The target is ribonuclease VapC from Gammaproteobacteria: MKLFLDACAVIYLIESHQEQGRKTRVLVDDARKANAQLAVSRLSFLECRVLPLKTRNAELLDCYDRFFRLPGLEIVELDTTVIDIATELRANHAGTLRTPDAIQLACALLSGADQFLTGDKKLAAIQEIKVIVV

The starting binder is a nanobody, numbered sequentially along its chain: EVQLVESGGGLVQPGGSLRLSCAASGFTSSINFMAWYRQAPGKGRELVAGITSGGNIKYADSVKGRFTISRDNAKNTLYLQMNSLRPEDTAVYYCAALRFVRDSGGTIKFYWGQGTLVTVSS

Co-folded model of the target and the binder:
Amino acid sequence: MKLFLDACAVIYLIESHQEQGRKTRVLVDDARKANAQLAVSRLSFLECRVLPLKTRNAELLDCYDRFFRLPGLEIVELDTTVIDIATELRANHAGTLRTPDAIQLACALLSGADQFLTGDKKLAAIQEIKVIVV
Amino acid sequence: EVQLVESGGGLVQPGGSLRLSCAASGFTSSINFMAWYRQAPGKGRELVAGITSGGNIKYADSVKGRFTISRDNAKNTLYLQMNSLRPEDTAVYYCAALRFVRDSGGTIKFYWGQGTLVTVSS
Repeated sequence: MKLFLDACAVIYLIESHQEQGRKTRVLVDDARKANAQLAVSRLSFLECRVLPLKTRNAELLDCYDRFFRLPGLEIVELDTTVIDIATELRANHAGTLRTPDAIQLACALLSGADQFLTGDKKLAAIQEIKVIVV
Repeated sequence: EVQLVESGGGLVQPGGSLRLSCAASGFTSSINFMAWYRQAPGKGRELVAGITSGGNIKYADSVKGRFTISRDNAKNTLYLQMNSLRPEDTAVYYCAALRFVRDSGGTIKFYWGQGTLVTVSS
């Protein structure tokens, strides 16, 4: 089994001390205990680090660096195949699926993930992958 | 109706070659992305190679230079030529197809075959 996390799920996992962070950590912990693989996009590396860079939060940047170096974590790189799939997703969901979401879904589909973990309720309507909203 | 049927798996020695085939049937519209995935025991499914309708090709780093994906549109068949096989390539190989269904919601359908076993051992 493979669990894909979008950027907001990664942010919840690392930063949130509230209910969404607790739910995310439980889901990730349960997946790891079941020997599931975790996957993220390289786009999440960008999105997770924007605010920490803006605020010069070196400790938080180090936390993200360690997370993205976690042994066994799959990182889906943003190549032409990802962009082709994201473009088709975006074209068919114009006005309801924004570009970052299309890229995240394309990465999850390419990785062969079984589940897509997100904080965005709007993505729950996607049928090809099981979306878990935290 | 929609079916993806894999064939060509088997037992091979390290360094050997196999050619996998995936026959696609029941598709009434264009297929946006076709790919081979594999799953080793106790691991998650991983992309091996994929090809978009625009002809862009992607390989997993672990198979680059050894595997070649191709598609025959006339036969509606996806192929994976696997050369220089290693024990680490042992897995069930799945054919997959991403089809965009043009309806009011823009539904995306991801189809899986049943898989074909490839075993690489000396």

Every structure we discuss, and every gain, loss or tie, is computed rather than measured.

## Candidate 1: K58R

We begin with K58R in the binder's CDR2. Lys58 forms a salt bridge with the target's Asp79 and rests against its Thr81 and Leu110. The predicted effect on binding is essentially null. Arginine preserves those contacts and adds a hydrogen bond to the backbone of target Glu77, but that brings no clear advantage here. The starting design remains our incumbent, the best so far.

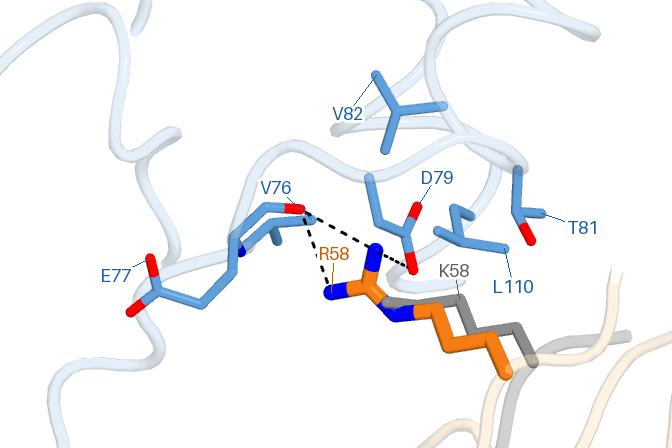
K58R is shown with the old side chain gray, the new one orange, and target residues, including Glu77, Asp79 and Leu110, blue. Throughout, dashed lines are the polar contacts of just the one model drawn; a bond that most other predictions lack is treated as absent in the text.

## Candidate 2: L98E

Next comes L98E in CDR3, where the leucine lies against target Ile85. With this change on the binder, modelled binding goes down relative to the incumbent. The glutamate cannot be placed reliably, so we can only infer that a charge suits this hydrophobic spot poorly. We keep Leu98.

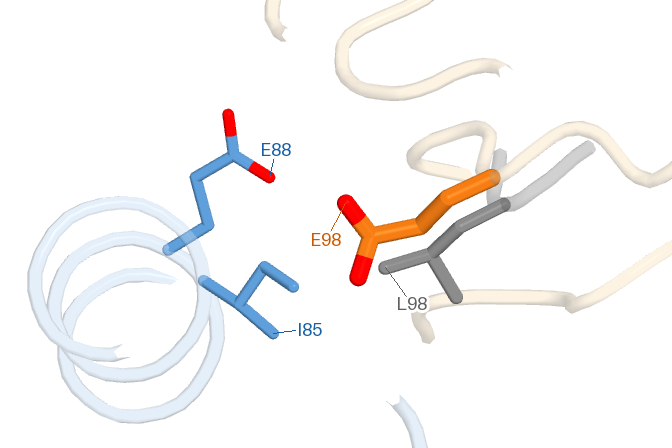
L98E is shown with target Ile85 and Glu88.

## Candidate 3: R102H+F110R

Now take two CDR3 changes, R102H+F110R. Binder Arg102 only grazes target Asn92, and binder Phe110 only grazes target Leu109. Given this pair, the candidate is expected to surpass the incumbent in binding.

His102 hydrogen-bonds to target Asn92, while Arg110 settles against target Leu109 and hydrogen-bonds to the backbone of target Ala113. Turning marginal contacts into definite ones probably helps, though we cannot divide the credit. Both changes carry forward.

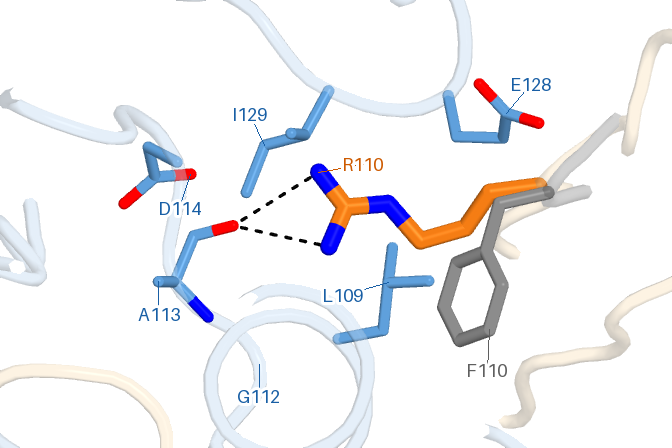
F110R is shown with target Leu109, Gly112 and Ala113.

## Candidate 4: K58R

We return to K58R on this new background, where the lysine still meets target Asp79, Thr81 and Leu110. As a result of the change, predicted affinity is gained.

Arginine again adds the hydrogen bond to the backbone of target Glu77. This time its neighbors respond: binder Thr52 regains its packing against target Asp84, and binder Asn56 touches and hydrogen-bonds to target Thr80. A better-seated CDR2 may explain why the same change fares differently in a different context. Arg58 joins the incumbent.

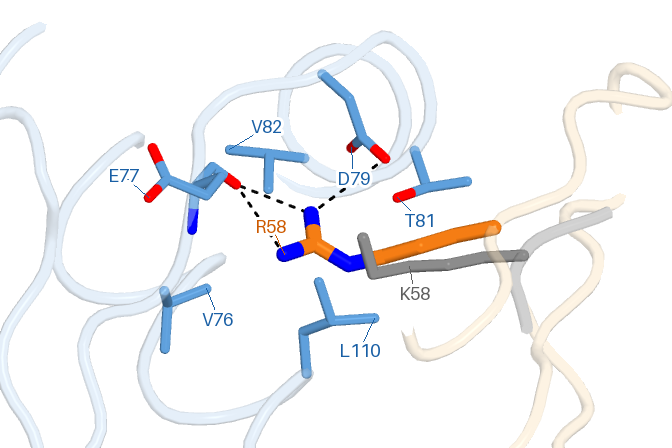
K58R is shown among target Glu77, Asp79, Thr81 and Leu110.

## Candidate 5: G54R

G54R puts a side chain on a CDR2 glycine that scarcely reaches target Asp84. The computed effect on binding is favorable. Arg54 lies against that aspartate and forms a salt bridge with it. Either the added surface or the charge could be responsible, and this comparison alone cannot separate them. We adopt Arg54.

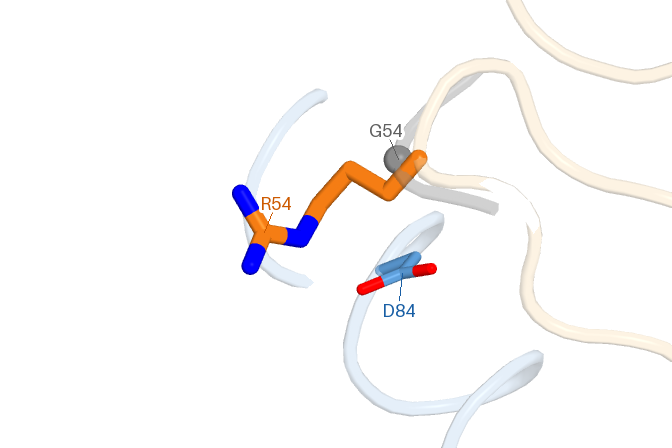
G54R is shown beside target Asp84.

## Candidate 6: R58N

R58N shortens the binder arginine that spans target Glu77, Asp79, Thr81 and Leu110. With asparagine there, modelled binding drops far below the incumbent's. Asn58 hydrogen-bonds to target Asp79 and touches Thr81, but the salt bridge, the backbone bond and the Leu110 contact disappear. It probably lacks both the reach and the charge for this patch, and Arg58 stays.

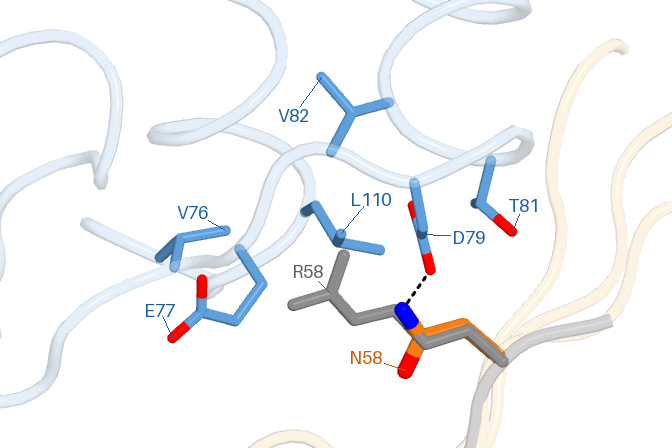
R58N is shown with target Glu77, Asp79, Thr81 and Leu110.

## Candidate 7: I57L

One position over, I57L replaces a binder isoleucine that just brushes target Thr81. Given this change, the candidate is expected to bind about as well as the incumbent. Leucine likewise only skims target Asp79 and Thr81, which suggests a peripheral position. A backbone hydrogen bond appears from binder Ile108 to target Glu128, without evident benefit. The incumbent stands.

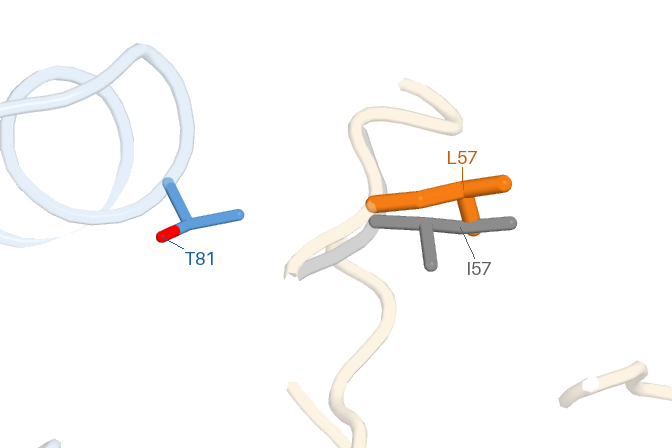
I57L is shown near target Thr81.

## Candidate 8: T107S

T107S removes a methyl group from a CDR3 threonine in faint contact with target Asn92 and Gln127. As a result, predicted affinity is neither clearly gained nor lost. Serine hardly reaches target Glu128, while binder Phe100 picks up target Leu89. The methyl group seems to matter little here, and we retain Thr107.

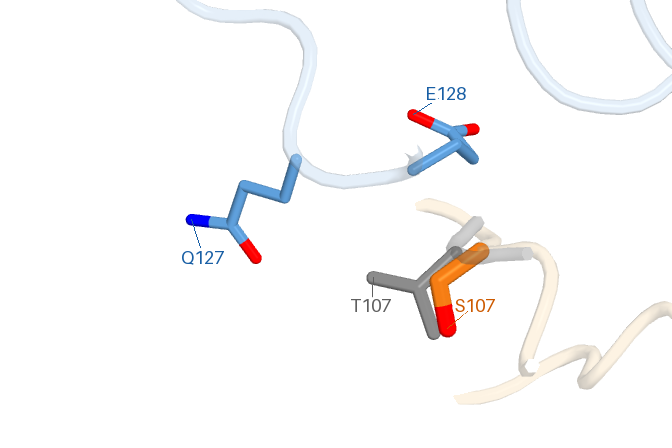
T107S is shown with target Gln127 and Glu128.

## Candidate 9: L98N+R110N

Consider L98N+R110N in CDR3. The leucine covers target Ile85, and the arginine engages target Leu109 and the Ala113 backbone. The predicted effect on binding is strongly unfavorable.

Both asparagines make only glancing contact with target Leu109 and Glu128. Binder Ile108 also loses target Leu89, although the backbone of binder Arg45 gains a hydrogen bond to target Gln37. Short polar side chains plausibly leave this hydrophobic surface uncovered, but we cannot blame either alone. Neither is kept.

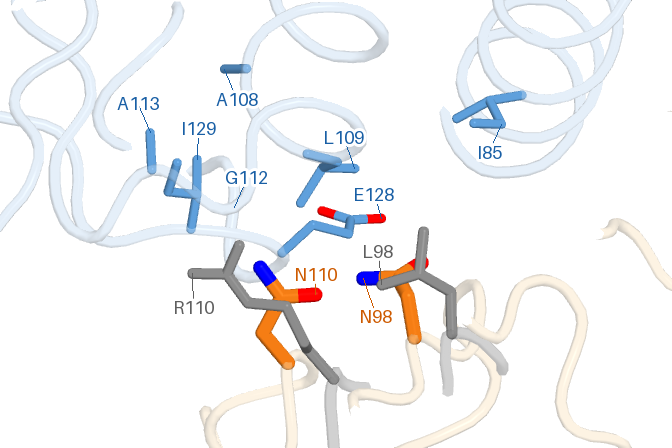
L98N+R110N is shown with target Ile85, Leu109, Ala113 and Glu128.

## Candidate 10: R58Y

R58Y puts an aromatic ring in place of the binder arginine bonded to target Asp79 and the Glu77 backbone. With tyrosine on the binder, computed binding is sharply down against the incumbent. Tyr58 merely brushes target Asp79 and Thr81, so bulk apparently cannot stand in for a flexible, positively charged side chain in this setting. Arg58 remains.

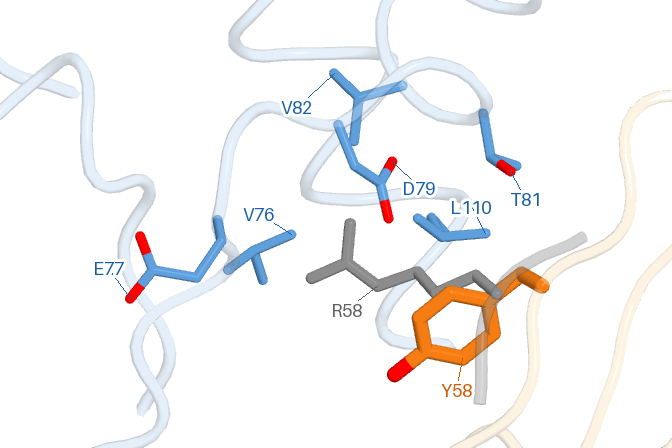
R58Y is shown among target Glu77, Asp79, Thr81 and Leu110.

## Candidate 11: R54K

R54K exchanges one positive residue for another, where binder Arg54 leans on target Asp84 and forms a salt bridge. Given lysine, the candidate is expected to roughly equal the incumbent in binding. Lys54 keeps the packing without the bridge, and binder Asn56 now also presses against that aspartate. This hints that the bridge is dispensable. The incumbent is unchanged.

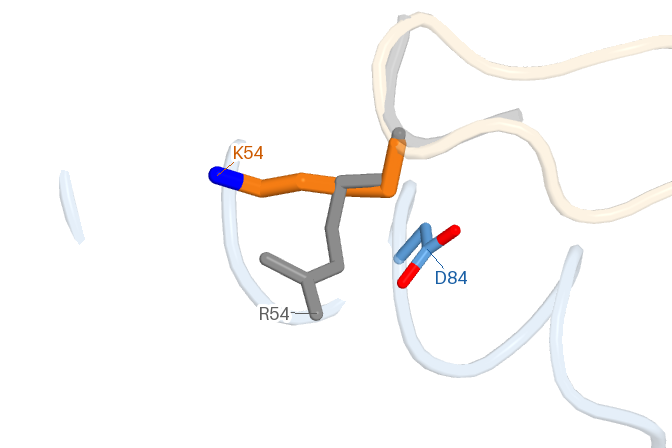
R54K is shown beside target Asp84.

## Candidate 12: N32V

In CDR1, N32V replaces an asparagine that hydrogen-bonds to target Glu88. As a result, the binder gains predicted affinity.

Valine packs against that glutamate instead, and target Glu128 acquires hydrogen bonds from binder Thr107 and the backbone of binder Ile108. Remember that glutamate has a nonpolar stem, and that an exposed hydrogen bond competes with water. Packing may therefore be worth more here, though the CDR3 contacts could also contribute. Val32 carries forward.

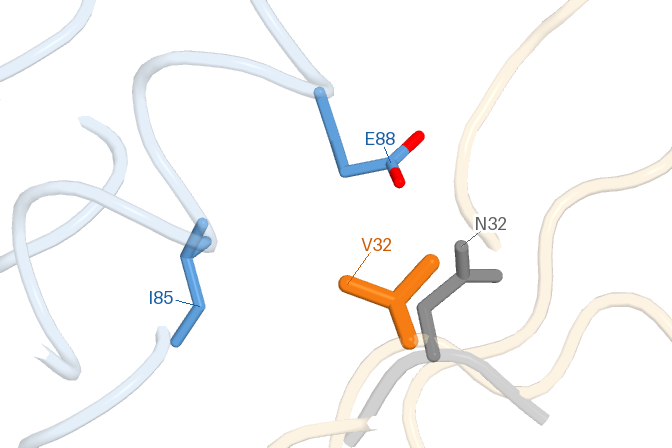
N32V is shown with target Ile85 and Glu88.

## Candidate 13: R54L

R54L makes the binder's salt-bridge partner for target Asp84 nonpolar. The modelled effect on binding is about neutral. Leucine still rests against the aspartate. Since arginine beats glycine, while lysine and leucine each tie with arginine, the likely benefit at this position is contact surface more than charge. We stay with Arg54.

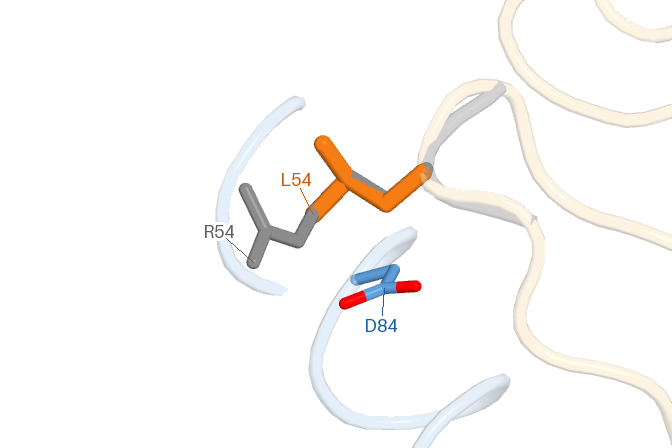
R54L is shown next to target Asp84.

## Candidate 14: V32A+N56I

V32A+N56I alters two loops. Binder Val32 sits against target Glu88, while binder Asn56 touches target Thr80 and hydrogen-bonds to target Asp84. With both changes, predicted binding falls far below the incumbent's.

Ala32 has no stable contact, and Ile56 keeps target Thr80 but loses the hydrogen bond. Binder Arg54, Leu98 and Ile108 each lose packing too, although binder Phe100 and Thr107 gain some. The interface seems to loosen broadly, and either change could be the cause. We take neither.

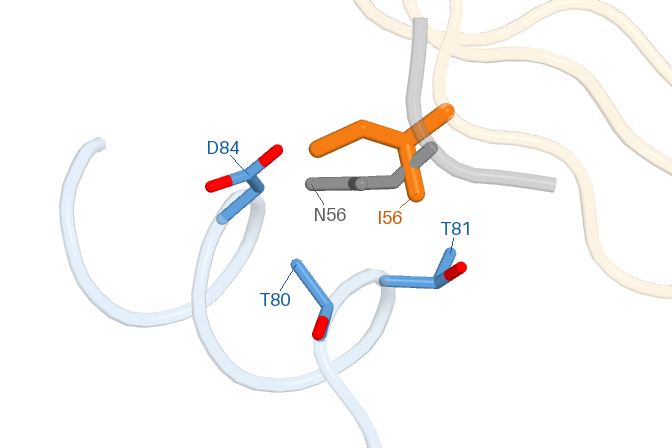
N56I is shown with target Thr80, Thr81 and Asp84.

## Candidate 15: V32I+R58Y

V32I+R58Y enlarges the binder valine on target Glu88 and replaces the arginine spanning target Glu77, Asp79, Thr81 and Leu110. Given the pair, we expect binding about equal to the incumbent's.

Ile32 reaches both Ile85 and Glu88 on the target, while Tyr58 rests only on target Thr81. Recall that R58Y alone carries a large predicted penalty on an earlier background. Extra packing by isoleucine may compensate, but V32I is never tested alone, so the contacts do not settle this. The incumbent holds.

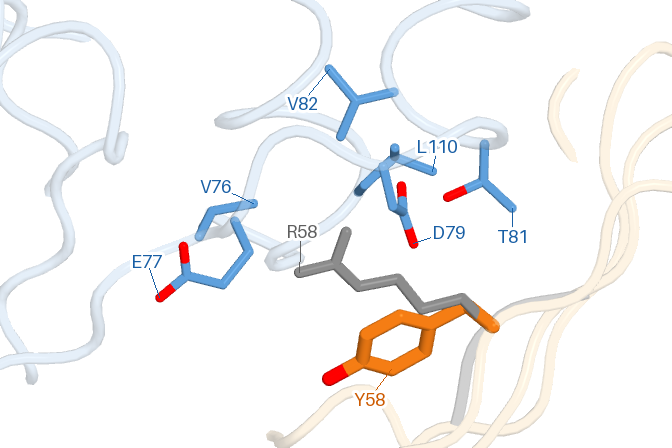
R58Y is shown with target Glu77, Asp79, Thr81 and Leu110.

## What this target wants

The best design overall is candidate 12, carrying N32V+G54R+K58R+R102H+F110R: EVQLVESGGGLVQPGGSLRLSCAASGFTSSIVFMAWYRQAPGKGRELVAGITSRGNIRYADSVKGRFTISRDNAKNTLYLQMNSLRPEDTAVYYCAALRFVHDSGGTIKRYWGQGTLVTVSS

It is predicted to bind far better than the start, and its interface is modelled with confidence.

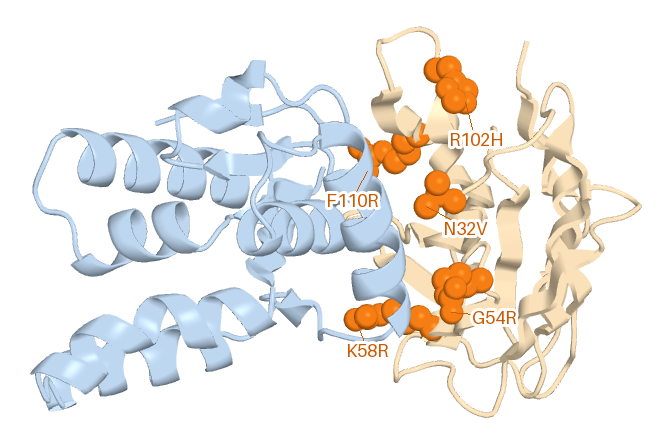
The final complex is shown with the target pale blue, the binder pale orange, and side chains that differ from the start as orange spheres.

The predictions favor hydrophobic cover for the target's Ile85 and Leu110, supplied by binder Phe33, Leu47 and Leu98. Framework Tyr37 adds hydrogen bonds to the target backbone at Leu109 and Leu110. Of these binder positions only 98 is varied, and both candidates that make it polar or charged fare worse.

Along the target's acidic stretch, they favor arginine at binder position 58, reaching target Asp79 and the Glu77 backbone. Yet an acidic neighbor need not call for a positive partner. Binder position 54 seems to need only enough side chain to meet target Asp84, and position 32 favors a branched nonpolar residue against target Glu88.

Support for the binder's hydrogen-bonding Asn56, His102 and Arg110 comes only from paired changes, and the His102 bond is absent from the final model's contacts. Conservative swaps at binder positions 57 and 107 make little difference. Above all, the predictions advise against shortening Arg58, placing a negative charge at 98, or giving up several packing contacts and hydrogen bonds at once.